# A nanobody against a bacterial DUF4160 protein

The target is a bacterial protein containing a DUF4160 domain.

Target sequence: MPTVMRIHGYRFFFYSNEGSEPPHVHVEHAGMIAKFWLAPVESAGRSAFDARRIRLLETIVARHEFLILEAWHEHSDR

Starting nanobody: QVQLVESGGRLVQTGGSLRLSCAASGDISSLYEVGWFRQAPGKEREFVAAIKWSDGGTYYADSVAGRFTISRDNAKNTVALQMNSLKPEDTAIYYCAAISRTPRGGVYHYWGQGTQVTVSS

Predicted complex (target, then binder):
């Protein structure tokens, strides 16, 4: 599970063998995980993080989107 | 297909300023985001700055925030990186990079060939 970056205790990472899904990133903290689609950034499904935290994480993902998408490309070999 | 050509890299003194330019050509209507990465000798390539094509939103690495400004030219085919208060640590090859998105959701990545920036003490 390659880590893309760590910010304020949040780990931004990809799962191995994600198949052919559209670009996305997972964010974990304290045993909680959220998923965000990329280009454009939006939350993907339910998570244990509350709505305020999801909005914060969306902002962080959007601010680092270029780096995350480049890492996705290298990871997925696309 | 998108082609990217960087220009403006040169030798400058510590504390100096430099403006890099990235000219994009080809299918520029598909551009989603354009940015700059850099790679110093013996180090991994690192993100510097990016600008989103649709709304002009800008993003910076912590190491350059407040010193560098990314902008899009009025012609909309050129992206600039204004680098102020340059430090020896900013010495690197600077690469323009772009992400395009097609209407069907394809995401493609493009890289320029790089331009050398050297900051002397």
């Amino acid at each position: 599970m390659p880590t893309v970056m760590r910010i304020h205790g949040y780990r931004f990472f990809f799962y191995s063998n994600e198949g052919s899904e559209p670009p996305h990133v997972h964010v974990e903290h304290a045993g909680m995980i959220a998923k965000f689609w990329l280009a454009p950034v939006e939350s993907a499904g339910r998570s244990a993080f509350d709505a305020r935290r999801i909005r914060l994480l969306e902002t962080i993902v959007a601010r680092h989107e270029f780096l995350i998408l480049e890492a996705w490309h290298e990871h997925s070999d696309r | 297909q998108v082609q990217l050509v960087e220009s403006g890299g040169r030798l400058v003194q510590t504390g100096g300023s430099l403006r890099l330019s990235c000219a994009a050509s080809g299918d520029i209507s598909s551009l989603y985001e354009v940015g700059w990465f850099r790679q110093a000798p013996g180090k991994e390539r690192e993100f510097v700055a990016a600008i989103k094509w649709s709304d002009g939103g800008t993003y910076y690495a912590d190491s350059v925030a407040g010193r560098f400004t990314i902008s899009r030219d009025n012609a909309k085919n050129t992206v600039a990186l204004q680098m102020n208060s340059l430090k020896p640590e900013d010495t690197a090859i600077y690469y323009c990079a772009a992400i395009s998105r097609t209407p069907r959701g394809g995401v493609y990545h493009y890289w320029g060939q790089g331009t050398q920036v050297t900051v002397s003490s």

The site combines a helical stretch (target A62, R63, E65, F66, L67, L69, E70, H73 and E74) with nearby loops (target P22, P23, A39, P40 and V41). Numbering is sequential along each chain, with no antibody scheme applied.

However plausible they look, all structures and binding effects here are computed, not measured. Each mutant is made from the best design so far, called the parent, and compared with it. Swapped residues always belong to the nanobody.

## Beside the target's loops

Would Y32→L + R101→Q be predicted to mature affinity?

Result: No, it is predicted to erode affinity. In the parent, Y32 of CDR1 lies against target A39 and hydrogen-bonds to target E65, while R101 of CDR3 bonds to the backbone of target A39. The mutant cannot be placed reliably. Leucine's side chain offers no hydrogen bond and glutamine has less reach than arginine, so either swap could be responsible.

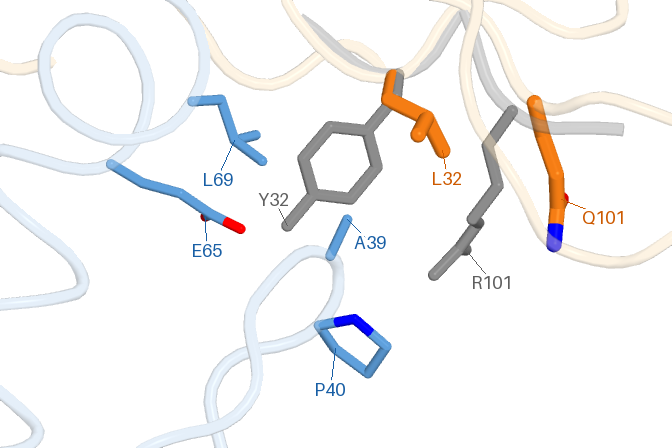
Y32→L + R101→Q laid onto the parent's pose near target A39 and E65, with old side chains gray, new ones orange and target residues blue. Dashes in these pictures mark polar contacts in a single prediction; a bond that most other predictions lack is treated as absent in the text.

Does predicted binding get worse or better with S100→A + V107→T?

Result: Better, most likely, and this mutant becomes the parent. Both positions are in CDR3. Position 100 makes no lasting target contact before or after. V107 rests against target P23, whereas the similarly sized but polar threonine only grazes target P23, A39 and L69. These contacts do not explain the gain, and neither swap can take sole credit.

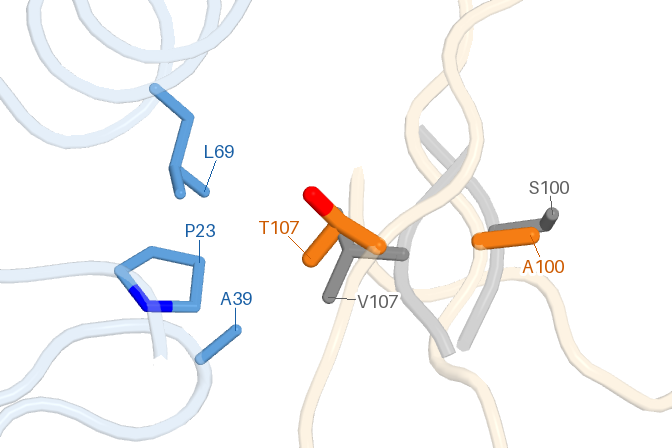
S100→A + V107→T, with target P23, A39 and L69.

## Around target E65 and F66

Where does A50→V + G105→P stand against the parent in modelled binding?

Result: Far behind. A50 of CDR2 sits against target F66, and G105 of CDR3 brushes target P22 and P23. No dependable pose emerges for the mutant. Valine may crowd the phenylalanine ring, or proline may deny the loop a shape that glycine allows.

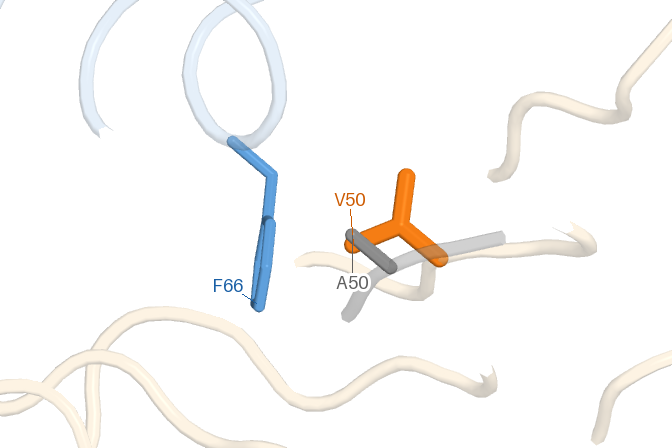
A50→V beside target F66.

Would Y32→F count as affinity-maturing in the model?

Result: No, predicted affinity falls sharply. In this parent, Y32 nestles against target A39, P40, E65 and L69 and hydrogen-bonds to that glutamate. Phenylalanine keeps the ring and drops only the hydroxyl, yet the complex becomes uncertain. This suggests that the hydroxyl's bond to target E65 is an important anchor.

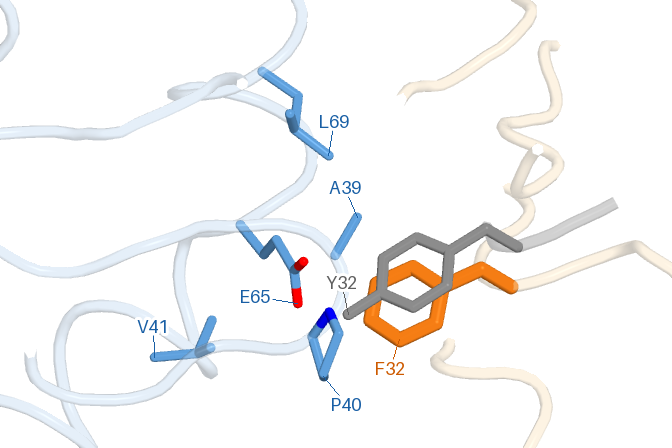
Y32→F among target A39, P40, V41, E65 and L69.

Is Y32→Q + R101→K expected to make binding worse or better?

Result: Much worse, most likely, with no trustworthy pose. Glutamine can donate a hydrogen bond, but it lacks the broad ring that Y32 sets between the target's loop and helix. Lysine keeps the charge of R101, which touches target A39, but changes its shape. The preceding mutant makes the loss of tyrosine a plausible cause.

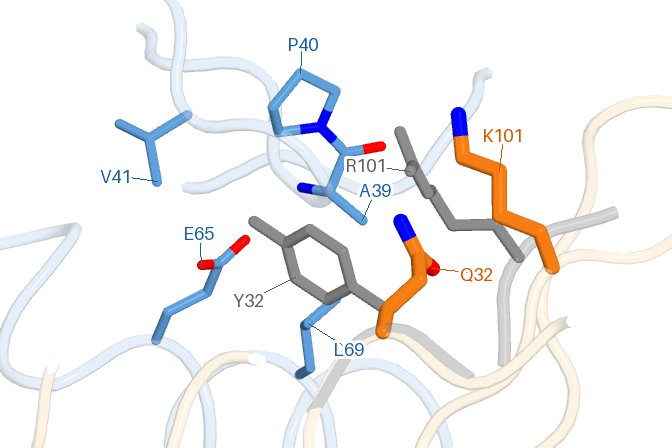
Y32→Q + R101→K overlaid on the parent's pose near target A39, P40 and E65.

How does Y32→F + E33→D compare with the parent in predicted binding?

Result: It trails far behind and has no settled pose. E33 of CDR1 touches target F66 and lies close to the like charge of target E65. Aspartate shortens the side chain but stays negative. Since Y32→F already does great harm alone, the only lesson about aspartate is that it provides no rescue.

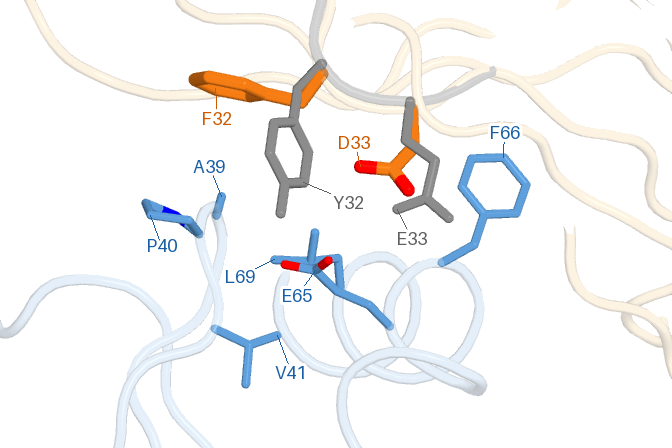
Y32→F + E33→D overlaid on the parent's pose near target E65 and F66.

Is A50→W an affinity-maturing swap, as predicted?

Result: No, it severely erodes predicted affinity. Alanine's methyl group meets target F66, which is also surrounded by nanobody F37, F47, A97 and I99. With tryptophan, the model finds no convincing arrangement. The large indole probably takes up space that the target's ring needs.

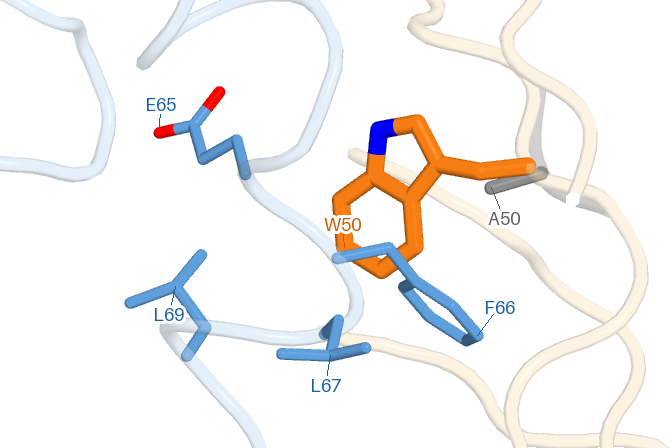
A50→W overlaid on the parent's pose beside target F66 and L67.

Does modelled binding worsen or improve with Y32→T + Y59→L?

Result: It most likely worsens greatly. Y32 supplies the bond to target E65, and Y59 of CDR2 leans on target A62 and R63. With both rings gone, the mutant's placement is unclear. Threonine has a hydroxyl, but probably holds it too near the backbone to stand in for tyrosine's.

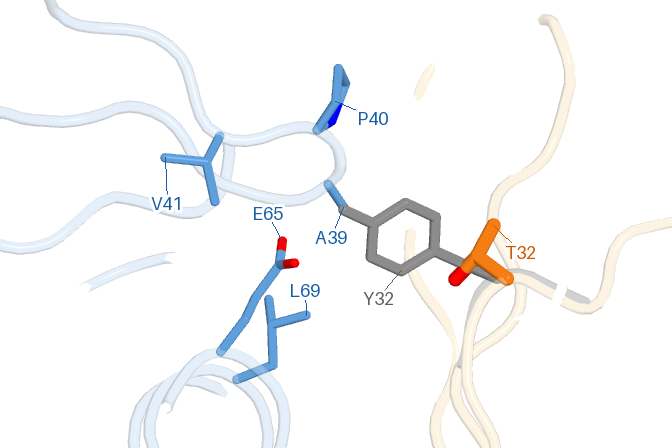
Y32→T overlaid on the parent's pose near target A39, P40 and E65.

## CDR3 and the rim of the site

Where does G106→L place relative to the parent in computed binding?

Result: Far behind. G106 of CDR3 only skims target P23, and the leucine mutant yields no reliable complex. So light a contact explains little. The loop may need glycine's backbone freedom, or there may be no room for a side chain.

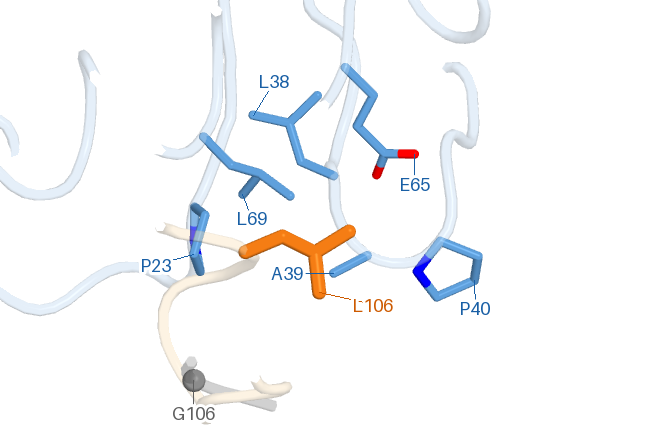
G106→L overlaid on the parent's pose near target P23, A39 and L69.

Would I99→S + G106→S be expected to mature affinity?

Result: No, a large loss is predicted, and the pose is unresolved. I99 of CDR3 contacts target F66, L69 and E70, and a small polar serine would cover that largely hydrophobic patch poorly. The second swap again removes the glycine near target P23, so either could account for the loss.

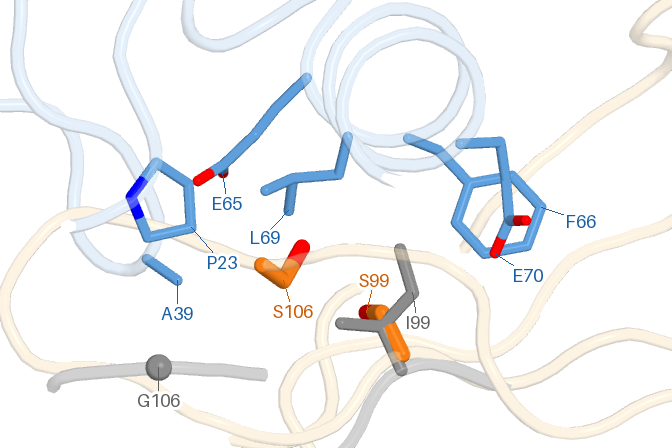
I99→S + G106→S overlaid on the parent's pose near target P23, F66, L69 and E70.

Is predicted binding worse or better with Y59→I + A98→P?

Result: Far worse, most likely. The parent's Y59 covers target A62 and R63, while A98 of CDR3 lightly touches target F66 and E70. The mutant has no credible placement. Isoleucine lacks tyrosine's flat face, and proline removes a backbone NH at the base of CDR3, so both are suspects.

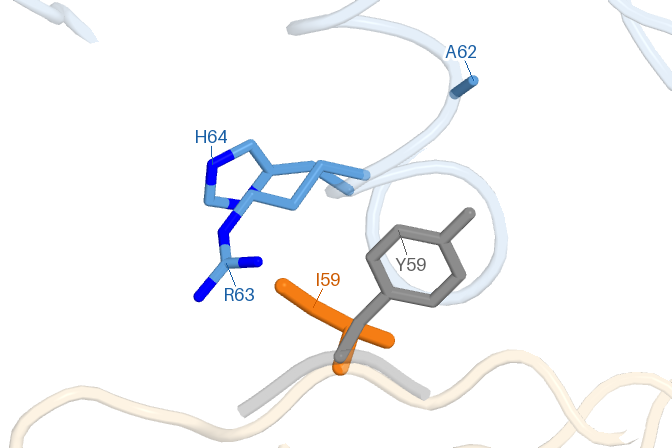
Y59→I beside target A62, R63 and H64.

Where does R101→F + G105→N stand against the parent in predicted binding?

Result: Far behind, without a clear pose. R101 lies along target A39, and G105 passes close to target P22 and P23. Phenylalanine gives up arginine's charge and hydrogen-bond donors, while asparagine adds bulk to the loop. Their effects cannot be separated here.

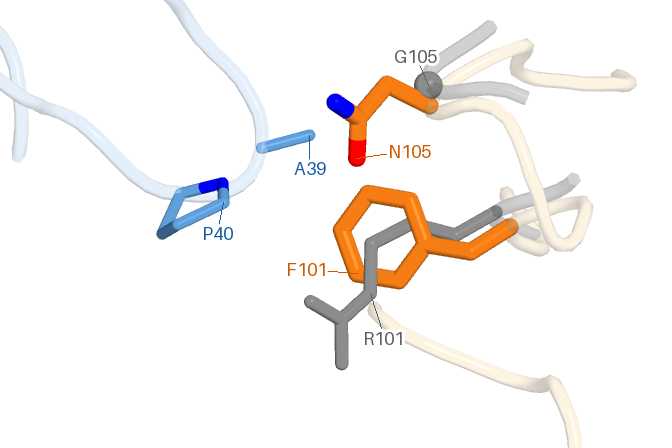
R101→F + G105→N, with target A39 and P40.

## Along the target helix

Does the model treat K52→H + Y59→R as affinity-maturing?

Result: No, predicted affinity drops steeply and the pose becomes doubtful. K52 of CDR2 forms a salt bridge with target E65 and a hydrogen bond to the backbone of target A62. Histidine, shorter and mostly neutral, is unlikely to do both. Arginine at 59 would also bring a positive charge near target R63, where tyrosine lay.

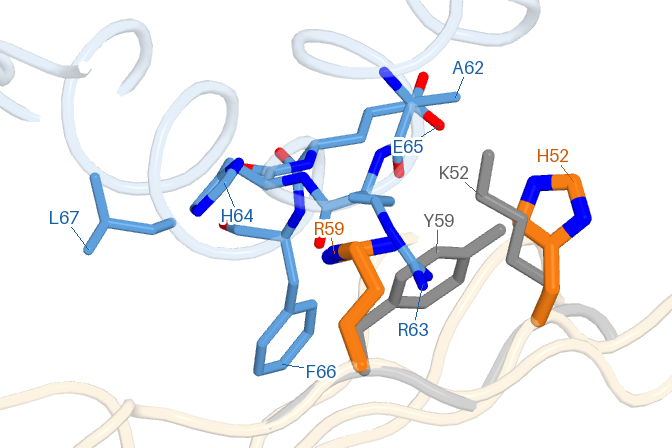
K52→H + Y59→R overlaid on the parent's pose near target A62, R63 and E65.

Should Y59→L make binding worse or better, according to the prediction?

Result: Worse, most likely, though less so than when paired with Y32→T. The parent's contacts with target A62 and R63 give way to an uncertain pose. Tyrosine's flat ring probably suits the long arginine side chain better than a branched aliphatic group does.

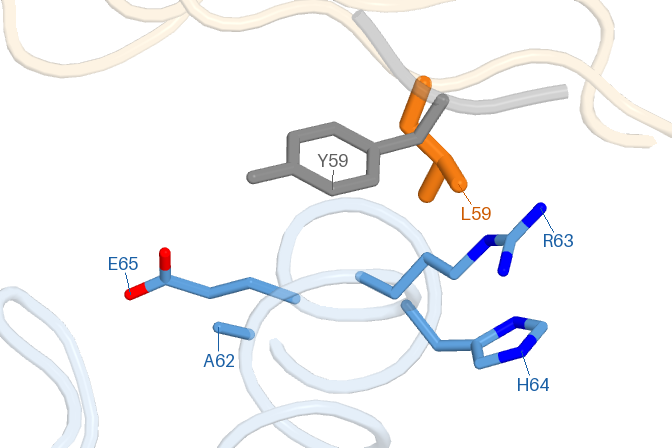
Y59→L beside target A62, R63, H64 and E65.

How does I99→V stand relative to the parent in modelled binding?

Result: Ahead, and it becomes the new parent. Isoleucine touches target F66, L69 and E70. Valine, one carbon smaller, keeps the two hydrophobic partners and no longer contacts the glutamate. It may fit the space more comfortably while keeping nonpolar bulk away from a charged group.

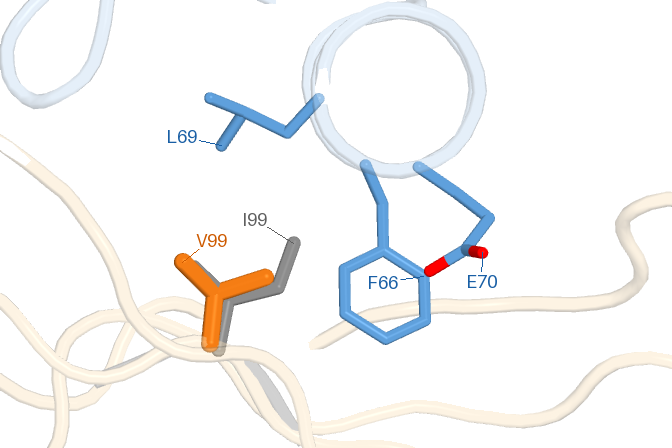
I99→V beside target F66, L69 and E70.

Would A50→Y + K52→W be predicted to mature affinity?

Result: No, it is predicted to erode affinity badly, leaving no well-defined complex. Tyrosine replaces the small A50 next to target F66, and tryptophan cannot form the salt bridge that K52 makes with target E65. Crowding would fit the other swaps at 50, although the lost charge may matter too.

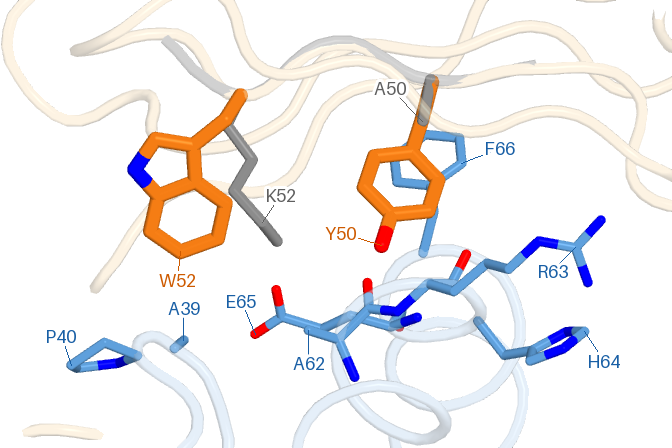
A50→Y + K52→W overlaid on the parent's pose near target E65 and F66.

## Facing the target's glutamates

Does predicted binding get worse or better with H109→R?

Result: Much worse, most likely. H109 of CDR3 rests against target L69 and H73 and hydrogen-bonds to target E70. Arginine looks like a natural partner for that glutamate, yet the mutant cannot be positioned with confidence. The contacts offer no clear reason.

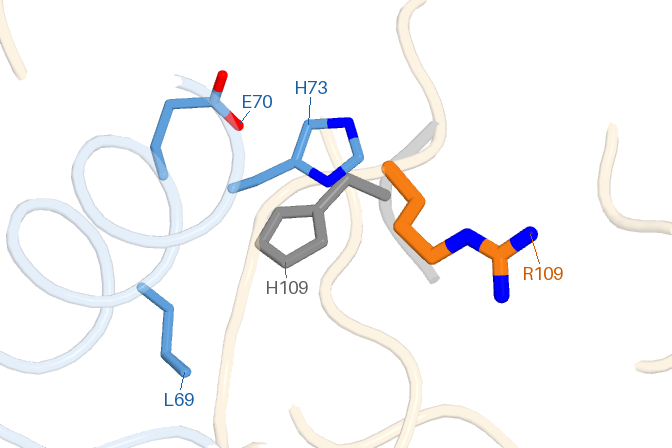
H109→R overlaid on the parent's pose near target L69, E70 and H73.

Where does E33→M + H109→R stand against the parent in computed binding?

Result: Ahead, and both swaps carry forward. M33 keeps the contact with target F66 and lies against target E65 without the like charge of E33. R109 no longer touches target L69, but stays against target H73 and forms a salt bridge with target E70. Nanobody T107 also gains a hydrogen bond to target H73.

Only E33→M separates this mutant from the preceding one, so methionine makes the difference when R109 is present. Relieving repulsion may let the interface settle so that arginine can pair. E33→M is never tested without R109, so the arginine's own contribution remains unknown.

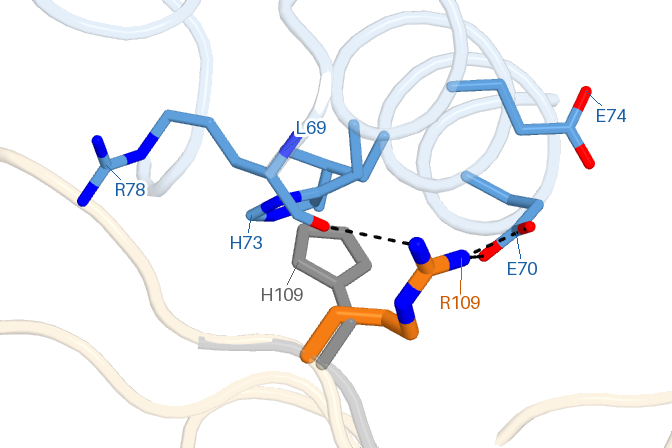
H109→R with target L69, E70, H73 and E74.

Is Y32→T + G35→S expected to be affinity-maturing?

Result: No, predicted affinity falls a long way, and no secure pose remains. Threonine again removes the ring that meets target A39, P40, E65 and L69. G35 of CDR1 just reaches target F66, so serine might add crowding, but the missing tyrosine could be explanation enough.

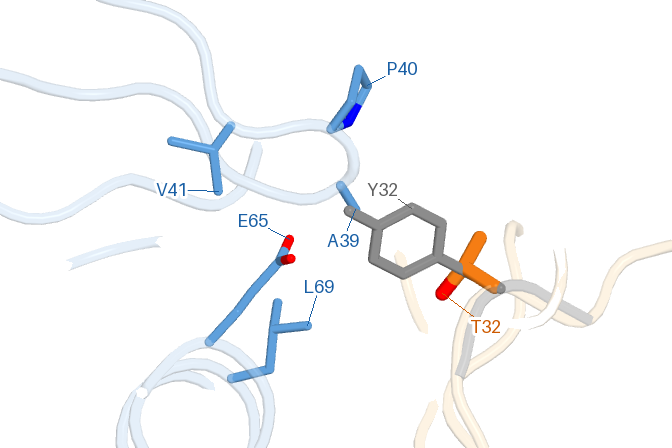
Y32→T overlaid on the parent's pose near target A39, P40, E65 and L69.

## The whole interface

The best design carries E33→M + I99→V + S100→A + V107→T + H109→R. It is predicted to bind far better than the starting nanobody, and its modelled interface is moderately confident.

Final nanobody: QVQLVESGGRLVQTGGSLRLSCAASGDISSLYMVGWFRQAPGKEREFVAAIKWSDGGTYYADSVAGRFTISRDNAKNTVALQMNSLKPEDTAIYYCAAVARTPRGGTYRYWGQGTQVTVSS

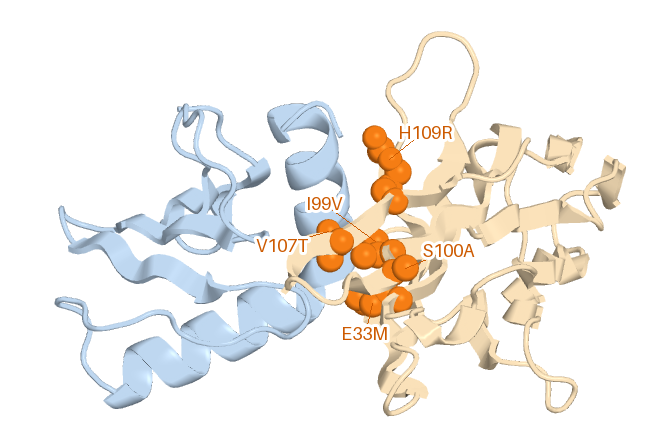
The final complex, with the target pale blue, the nanobody pale orange and side chains that differ from the start as orange spheres.

The predictions favor a close hydrophobic fit around target F66, built from nanobody M33, F37, F47, A50, A97 and V99. Position 50 does best small, and valine is preferred over isoleucine at 99.

They also favor polar partners for the target's glutamates. Nanobody Y32 and K52 engage target E65, and even phenylalanine cannot replace that tyrosine. Nanobody R45 pairs with target E70 and E74. R109 also pairs with target E70, but is favored only alongside the neutral M33.

At the rim, the favored design keeps Y59 against target R63, R101 against target A39, and T107 by target P23 and H73, although positions 101 and 107 are only tested in pairs. The predictions argue against bulk at 50, leucine at 59 or 106, and any of the tested replacements for Y32. More tentatively, they discourage a negative charge beside target E65 and the loss of K52 or G105.